The target is a conserved domain protein from Acaryochloris.

Target sequence: MAENGVQDRVKLVFSDILDIDLQTISDDLGPDNCDSWDSMNNLRLITALEEEFSISFSMEEISSMVDISRVFELIESKS

Starting nanobody, numbered sequentially along the chain: EVQLVESGGGLVQAGGSLRLSCVASGISIDGKRMAWYRQPPGNERDWVATIASGGTAYADSVKGRFTVSRDNAKNTLYLQMNSLEPEDTATYYCWDPKNKIWGQGTLVTVSS

A model of the two together, with the target as the first chain:
Amino acid sequence: MAENGVQDRVKLVFSDILDIDLQTISDDLGPDNCDSWDSMNNLRLITALEEEFSISFSMEEISSMVDISRVFELIESKS
Amino acid sequence: EVQLVESGGGLVQAGGSLRLSCVASGISIDGKRMAWYRQPPGNERDWVATIASGGTAYADSVKGRFTVSRDNAKNTLYLQMNSLEPEDTATYYCWDPKNKIWGQGTLVTVSS
């Protein structure tokens, strides 16, 4: 198994951008259960994730980000 | 202008310890997401550790042996490396992802 720390690094980005405690971030975190994950912060999250992992997301991929677990999957597929 | 300058590298025997420093200038590191990477000889740069306001994360190969921390008064990022192994031999870099700034690197050589 490759070591990459994807989930931990994604959670740190979310904690930083959404201004939420790292320990409160569950694998089902999404806009429906996180008030600070609004449209403005969604853009900031996408930008920060692209920087962190040196990747680009397509419009379809961005639309599919219904929770943090989907973000894990997308980043893992692009590495 | 923003600069990151690493120091503390050197030659150490396996099982030994080193502490690396990364002094920042032109920005405050307080609360900022910062990282350590390493580049083994002849290989690509690999992520080692990240520190952010919400906590820290480590590559699996260094968990339990390496600790990232910072001293805001000295504007300095640290990497404490314990139980060093020959596989830890690399040039170590600090990284500011928001400003896209790398340091110059500090060489760590772990001999058996």

Nothing here is measured in a laboratory: the structures are computed, and each outcome is called from a model's score.

## Mutant 1: G55Q

What does G55Q do in the binder's CDR2 loop?

Prediction: The mutant is inferior to the starting design, the incumbent, by the score. G55 only grazes the target's L12, and with glutamine the model finds no reliable pose. The loop may need glycine's small size or flexibility here.

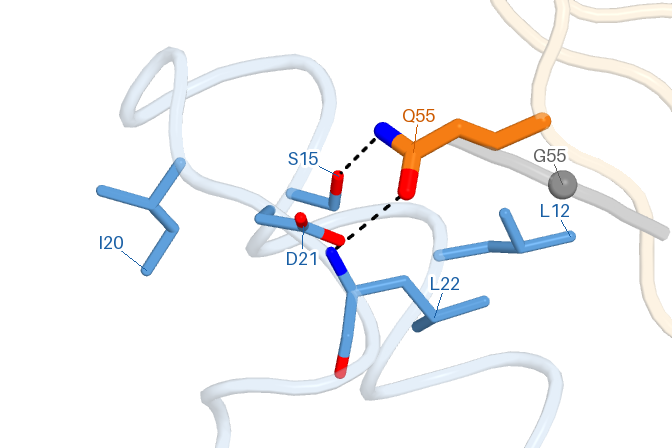
G55Q near target L12, S15 and L22, with the old side chain gray, the new one orange and the target's residues blue. In every panel, a dashed line is a polar contact in that particular model; the text follows the consensus of the predictions, so the two can differ.

## Mutant 2: P97L

How does P97L fare in CDR3?

Prediction: By the score, it is inferior. P97 lightly touches target E51, whereas the leucine mutant has no dependable placement. Proline restricts the backbone, so it may help shape the loop.

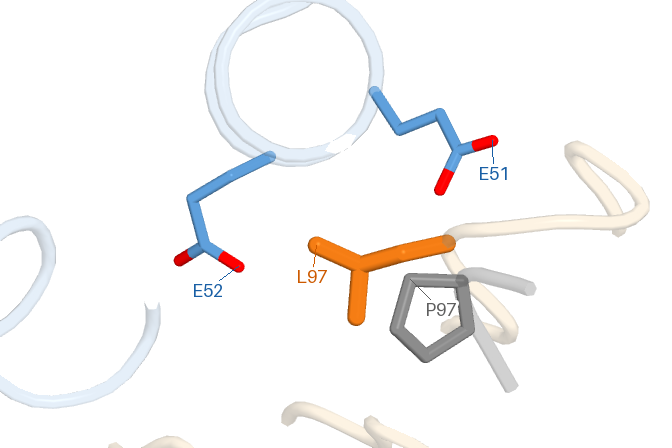
P97L beside target E51 and E52.

## Mutant 3: R33S and A52L

What happens when R33S in CDR1 joins A52L in CDR2?

Prediction: The pair scores as far inferior. Binder R33 packs against target V13 and forms salt bridges with D16 and E52, while A52 skims L12. The mutant has no convincing pose. Lost charge and added bulk could each be responsible.

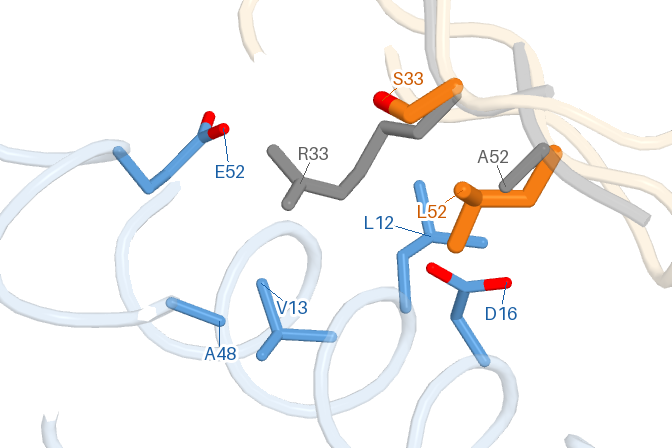
R33S and A52L, laid onto the earlier pose, near target L12, D16 and E52.

## Mutant 4: R33E and T56D

What about two acidic substitutions, R33E in CDR1 and T56D in CDR2?

Prediction: This mutant is far inferior, with no reliable pose. Glutamate at 33 would plausibly repel target D16 and E52, the arginine's partners. Aspartate also puts a charge where T56 grazes the target's hydrophobic L12, so the blame cannot be divided.

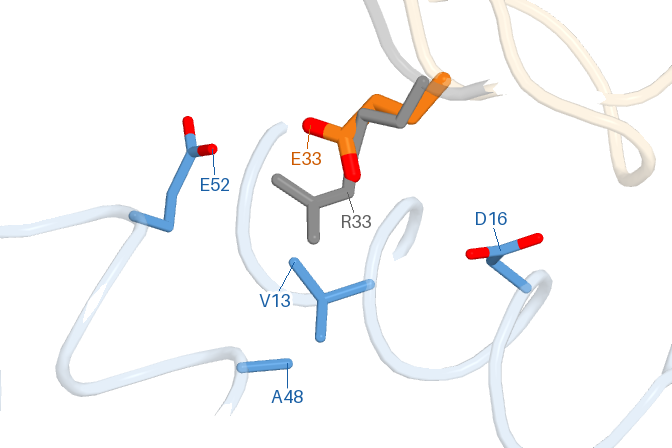
R33E near target V13, D16 and E52.

## Mutant 5: T56M

How does T56M in CDR2 compare with the incumbent?

Prediction: The two are level by the score. Methionine, like threonine, only brushes target L12, so its extra length brings no evident packing.

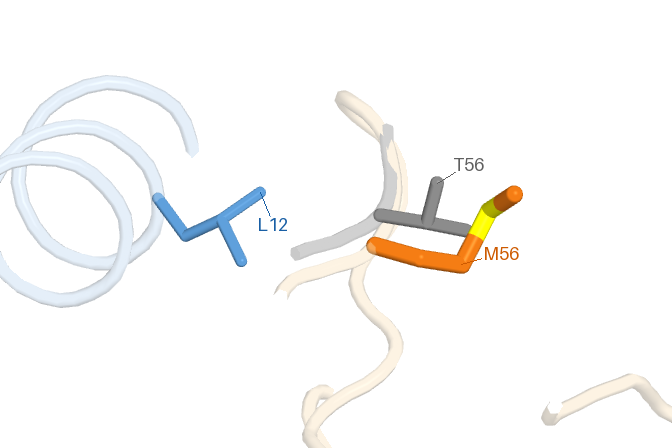
T56M beside target L12.

## Mutant 6: K32R and R33N

What follows from pairing K32R with R33N in CDR1?

Prediction: The score rates it far inferior, and the model cannot place it confidently. Binder K32 has no stable target contact, while neutral asparagine cannot reproduce the salt bridges of R33. An arginine next door apparently does not compensate.

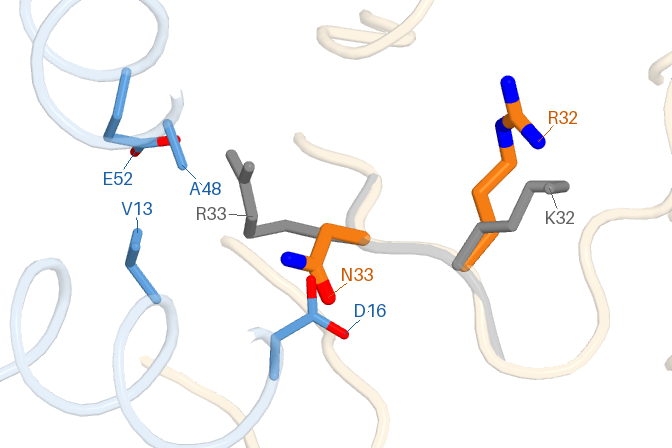
R33N and K32R, laid onto the earlier pose, near target D16 and E52.

## Mutant 7: G54L

What is the effect of G54L in CDR2?

Prediction: The result is inferior by the score. G54 lies lightly against target L12, S15 and L22, and leucine leaves no trustworthy pose. A bulky nonpolar group may fit poorly beside the polar S15.

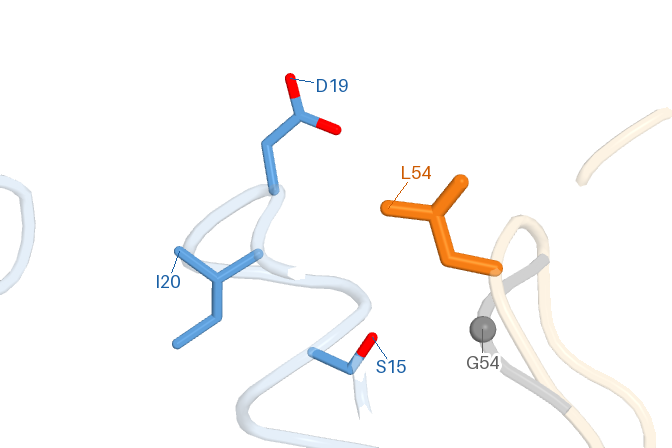
G54L near target S15, D19 and I20.

## Mutant 8: T56I

Where does T56I in CDR2 leave the design?

Prediction: It ties with the incumbent. Isoleucine still only skims target L12. Binder T50 gains a hydrogen bond to target E52 and P97 packs against E51, but the starting design stays.

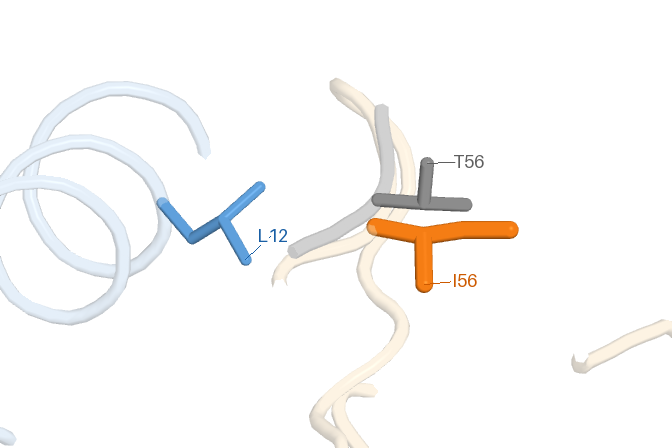
T56I beside target L12.

## Mutant 9: T56F and P97H

How do two aromatic substitutions, T56F in CDR2 and P97H in CDR3, perform?

Prediction: Together they are inferior. F56 makes only glancing contact with target L12, as H97 does with E51 and E52, and binder R33 stops packing against V13. Neither ring finds a snug fit, and their effects are not separated.

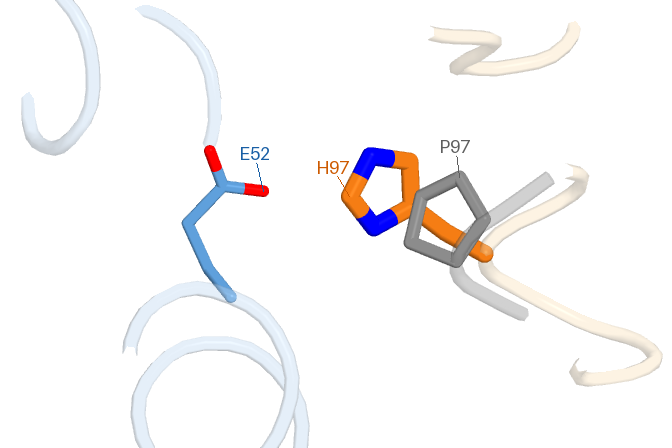
P97H beside target E52.

## Mutant 10: S53R and T56V

What comes of combining S53R and T56V in CDR2?

Prediction: The mutant is far superior by the score and becomes the incumbent, carrying both substitutions forward. Where S53 grazed target D16, arginine hydrogen-bonds to its backbone, and a positive charge plausibly suits this acidic area. V56 still only brushes L12.

Elsewhere, binder T50 now packs against and hydrogen-bonds to target E52, while framework Y37 loses its hydrogen bond to R9. In this design, binder R33 rests on target A48 and forms salt bridges with E51 and E52. Neither substitution can be credited alone.

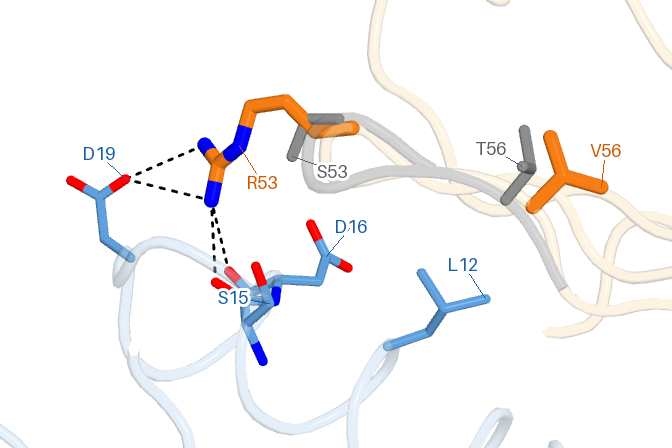
S53R and T56V near target L12, S15, D16 and D19.

## Mutant 11: R33Y and P97K

How does the incumbent respond to R33Y in CDR1 with P97K in CDR3?

Prediction: The score calls this far inferior, and the pose shifts. Tyrosine packs against target L12, V13 and D16 and hydrogen-bonds to E52, but cannot form arginine's salt bridges. K97 only grazes D16 and A48, giving up proline's packing on E51.

Binder T50 loses E52, and W47 loses N4. New contacts, including a salt bridge from binder K100 to target E51, apparently fall short of replacing them.

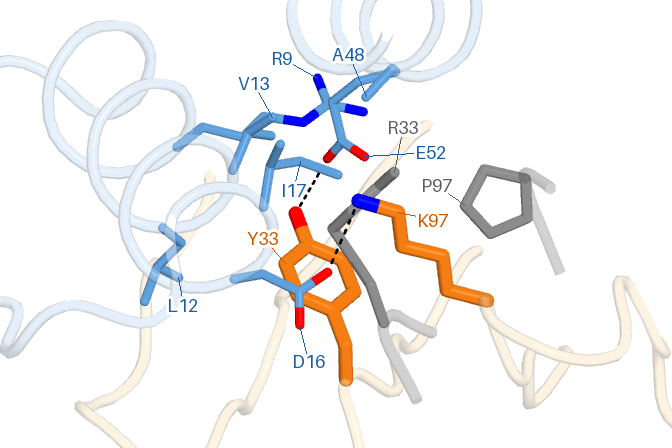
R33Y and P97K near target L12, V13, D16, A48 and E52.

## Mutant 12: D30S and V56T

What if D30S in CDR1 accompanies the reversion V56T in CDR2?

Prediction: The outcome is far inferior. Position 30 has no stable target contact either way, and position 56 keeps its light touch on target L12. Binder T50 stops packing against E52, which hardly explains so large a drop. Valine may matter, but D30S clouds that inference.

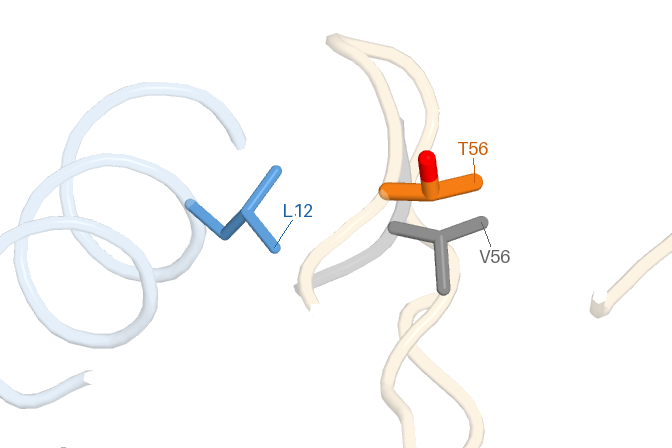
V56T beside target L12.

## Mutant 13: R33H and G55S

How do R33H in CDR1 and G55S in CDR2 fare together?

Prediction: By the score, they are far inferior. Histidine packs against and hydrogen-bonds to target E52, but the salt bridges and A48 contact are gone. Being shorter and mostly neutral, it is probably a poor stand-in for arginine. S55 grazes L12 as glycine did, and its share is unknown.

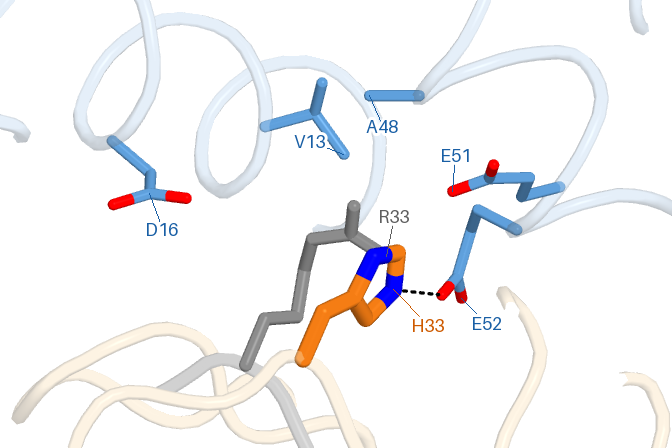
R33H near target A48, E51 and E52.

## Mutant 14: R53K

What does R53K change in CDR2?

Prediction: The score is about unchanged, and R53 stays. Lysine loses the hydrogen bond to the backbone of target D16 and only brushes D16 and D19. That bond therefore seems dispensable, while the shared positive charge may be what counts.

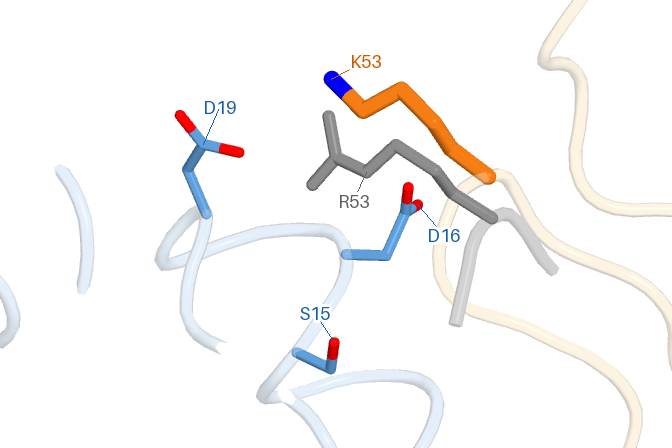
R53K near target S15, D16 and D19.

## Mutant 15: R33A

What does R33A do on its own in CDR1?

Prediction: It is far inferior, with no reliable pose. Alanine lacks the reach to pack against target A48 and the charge to pair with E51 and E52. This single substitution isolates the arginine's importance and fits the earlier losses involving position 33.

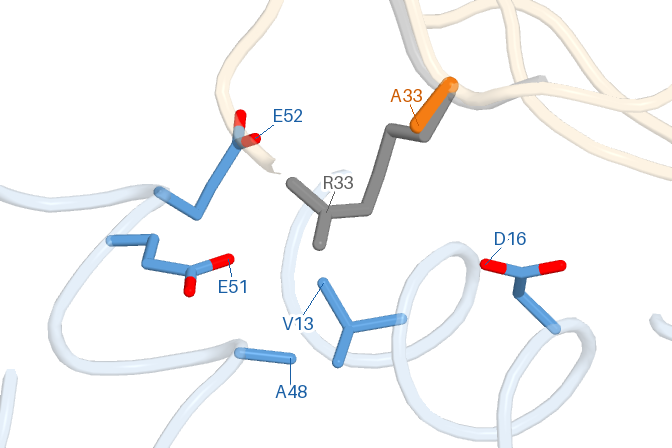
R33A, laid onto the earlier pose, near target A48, E51 and E52.

## Mutant 16: G31N and T50L

What results from G31N in CDR1 plus T50L in CDR2?

Prediction: The pair is inferior by the score. N31 skims target D16, as glycine did. L50 keeps threonine's packing on L12 and E52 and adds R9, but has no hydroxyl to hydrogen-bond with E52.

Binder R33 trades its salt bridges to E51 and E52 for one to D16, W47 loses target G5, and R53 gains a hydrogen bond to the backbone of I20. The weakened network around E52 is a plausible cause, though neither substitution is isolated.

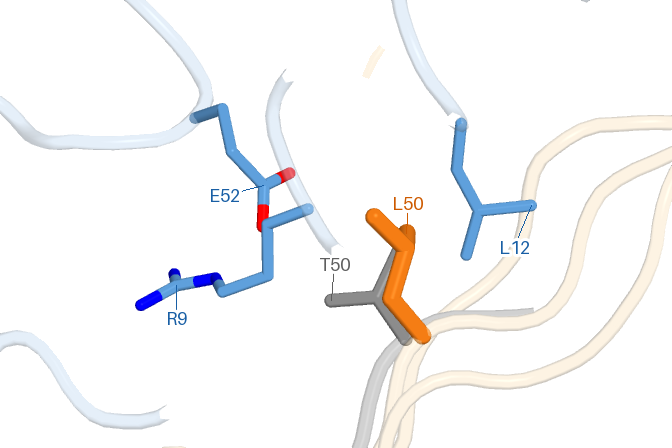
T50L near target R9, L12 and E52.

## Mutant 17: G54N

How does G54N perform in CDR2?

Prediction: It is superior by the score and becomes the incumbent. Glycine only brushed target L12, S15 and L22, whereas asparagine packs against S15 and hydrogen-bonds to both its side chain and backbone. Leucine, tried on the starting design, cannot form such side-chain bonds, which suggests the site favors a polar group.

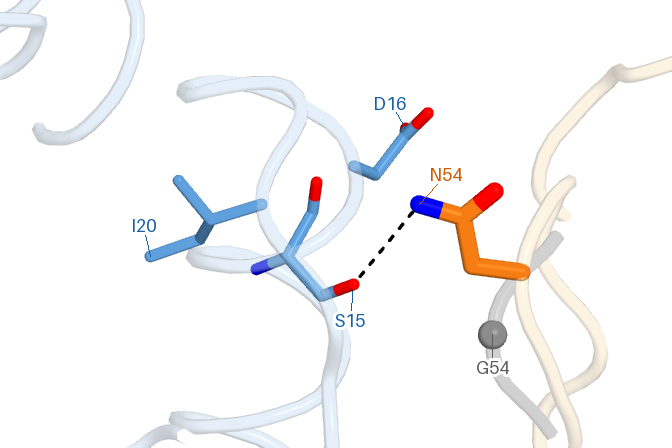
G54N near target S15, D16 and I20.

## Mutant 18: S28T

What is the effect of S28T in CDR1?

Prediction: It scores on a par with the incumbent and is not kept. Neither serine nor threonine makes lasting contact with the target, so the added methyl group has little to act on.

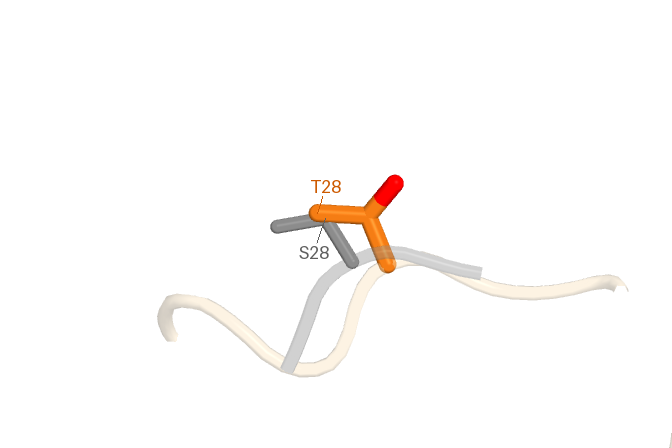
S28T, with no target residue close enough to draw.

## Mutant 19: K32R

How does K32R fare by itself in CDR1?

Prediction: The score is level, and K32 stays. Both residues are positive, and neither engages the target steadily. This points to R33N as the likelier culprit in mutant 6, although the background differs.

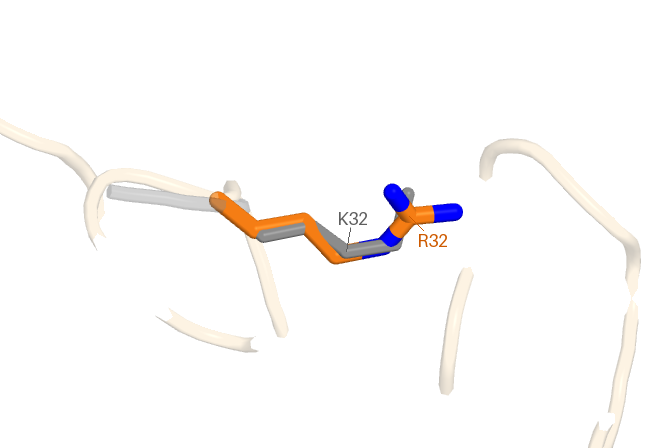
K32R, with no target residue near enough to show.

## What does this target want from a binder?

The best design carries S53R, G54N and T56V. It is far superior to the start by the score, and its interface is confidently predicted.

Final sequence: EVQLVESGGGLVQAGGSLRLSCVASGISIDGKRMAWYRQPPGNERDWVATIARNGVAYADSVKGRFTVSRDNAKNTLYLQMNSLEPEDTATYYCWDPKNKIWGQGTLVTVSS

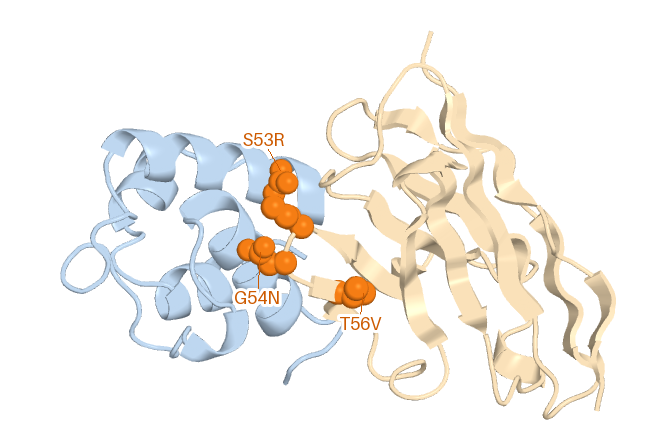
The final complex, with the target pale blue, the binder pale orange and the side chains that differ from the start as orange spheres.

The predictions favor a long, positive side chain at binder position 33, where arginine pairs with the target's helical E51 and E52, packs against A48 and hydrogen-bonds to its backbone. Around it, the small hydroxyl-bearing T50 bonds to E52 and packs against L12, while P97 and K98 rest on E51.

Along the target's helical stretch from D8 to D16, the favored design places a polar amide, N54, at S15. It keeps side chains small at A52, against L12 and D16, and at A57, against D8 and R9. The framework contributes too: W47 covers target N4, G5 and R9, and K63 forms a salt bridge with D8. Arginine or lysine serves at binder position 53, with valine at 56, though their separate contributions remain unresolved.

The predictions argue most strongly against replacing R33. They also disfavor leucine at 54 or 97 and glutamine at 55 and, less certainly, losing the hydroxyl at 50 or reverting V56.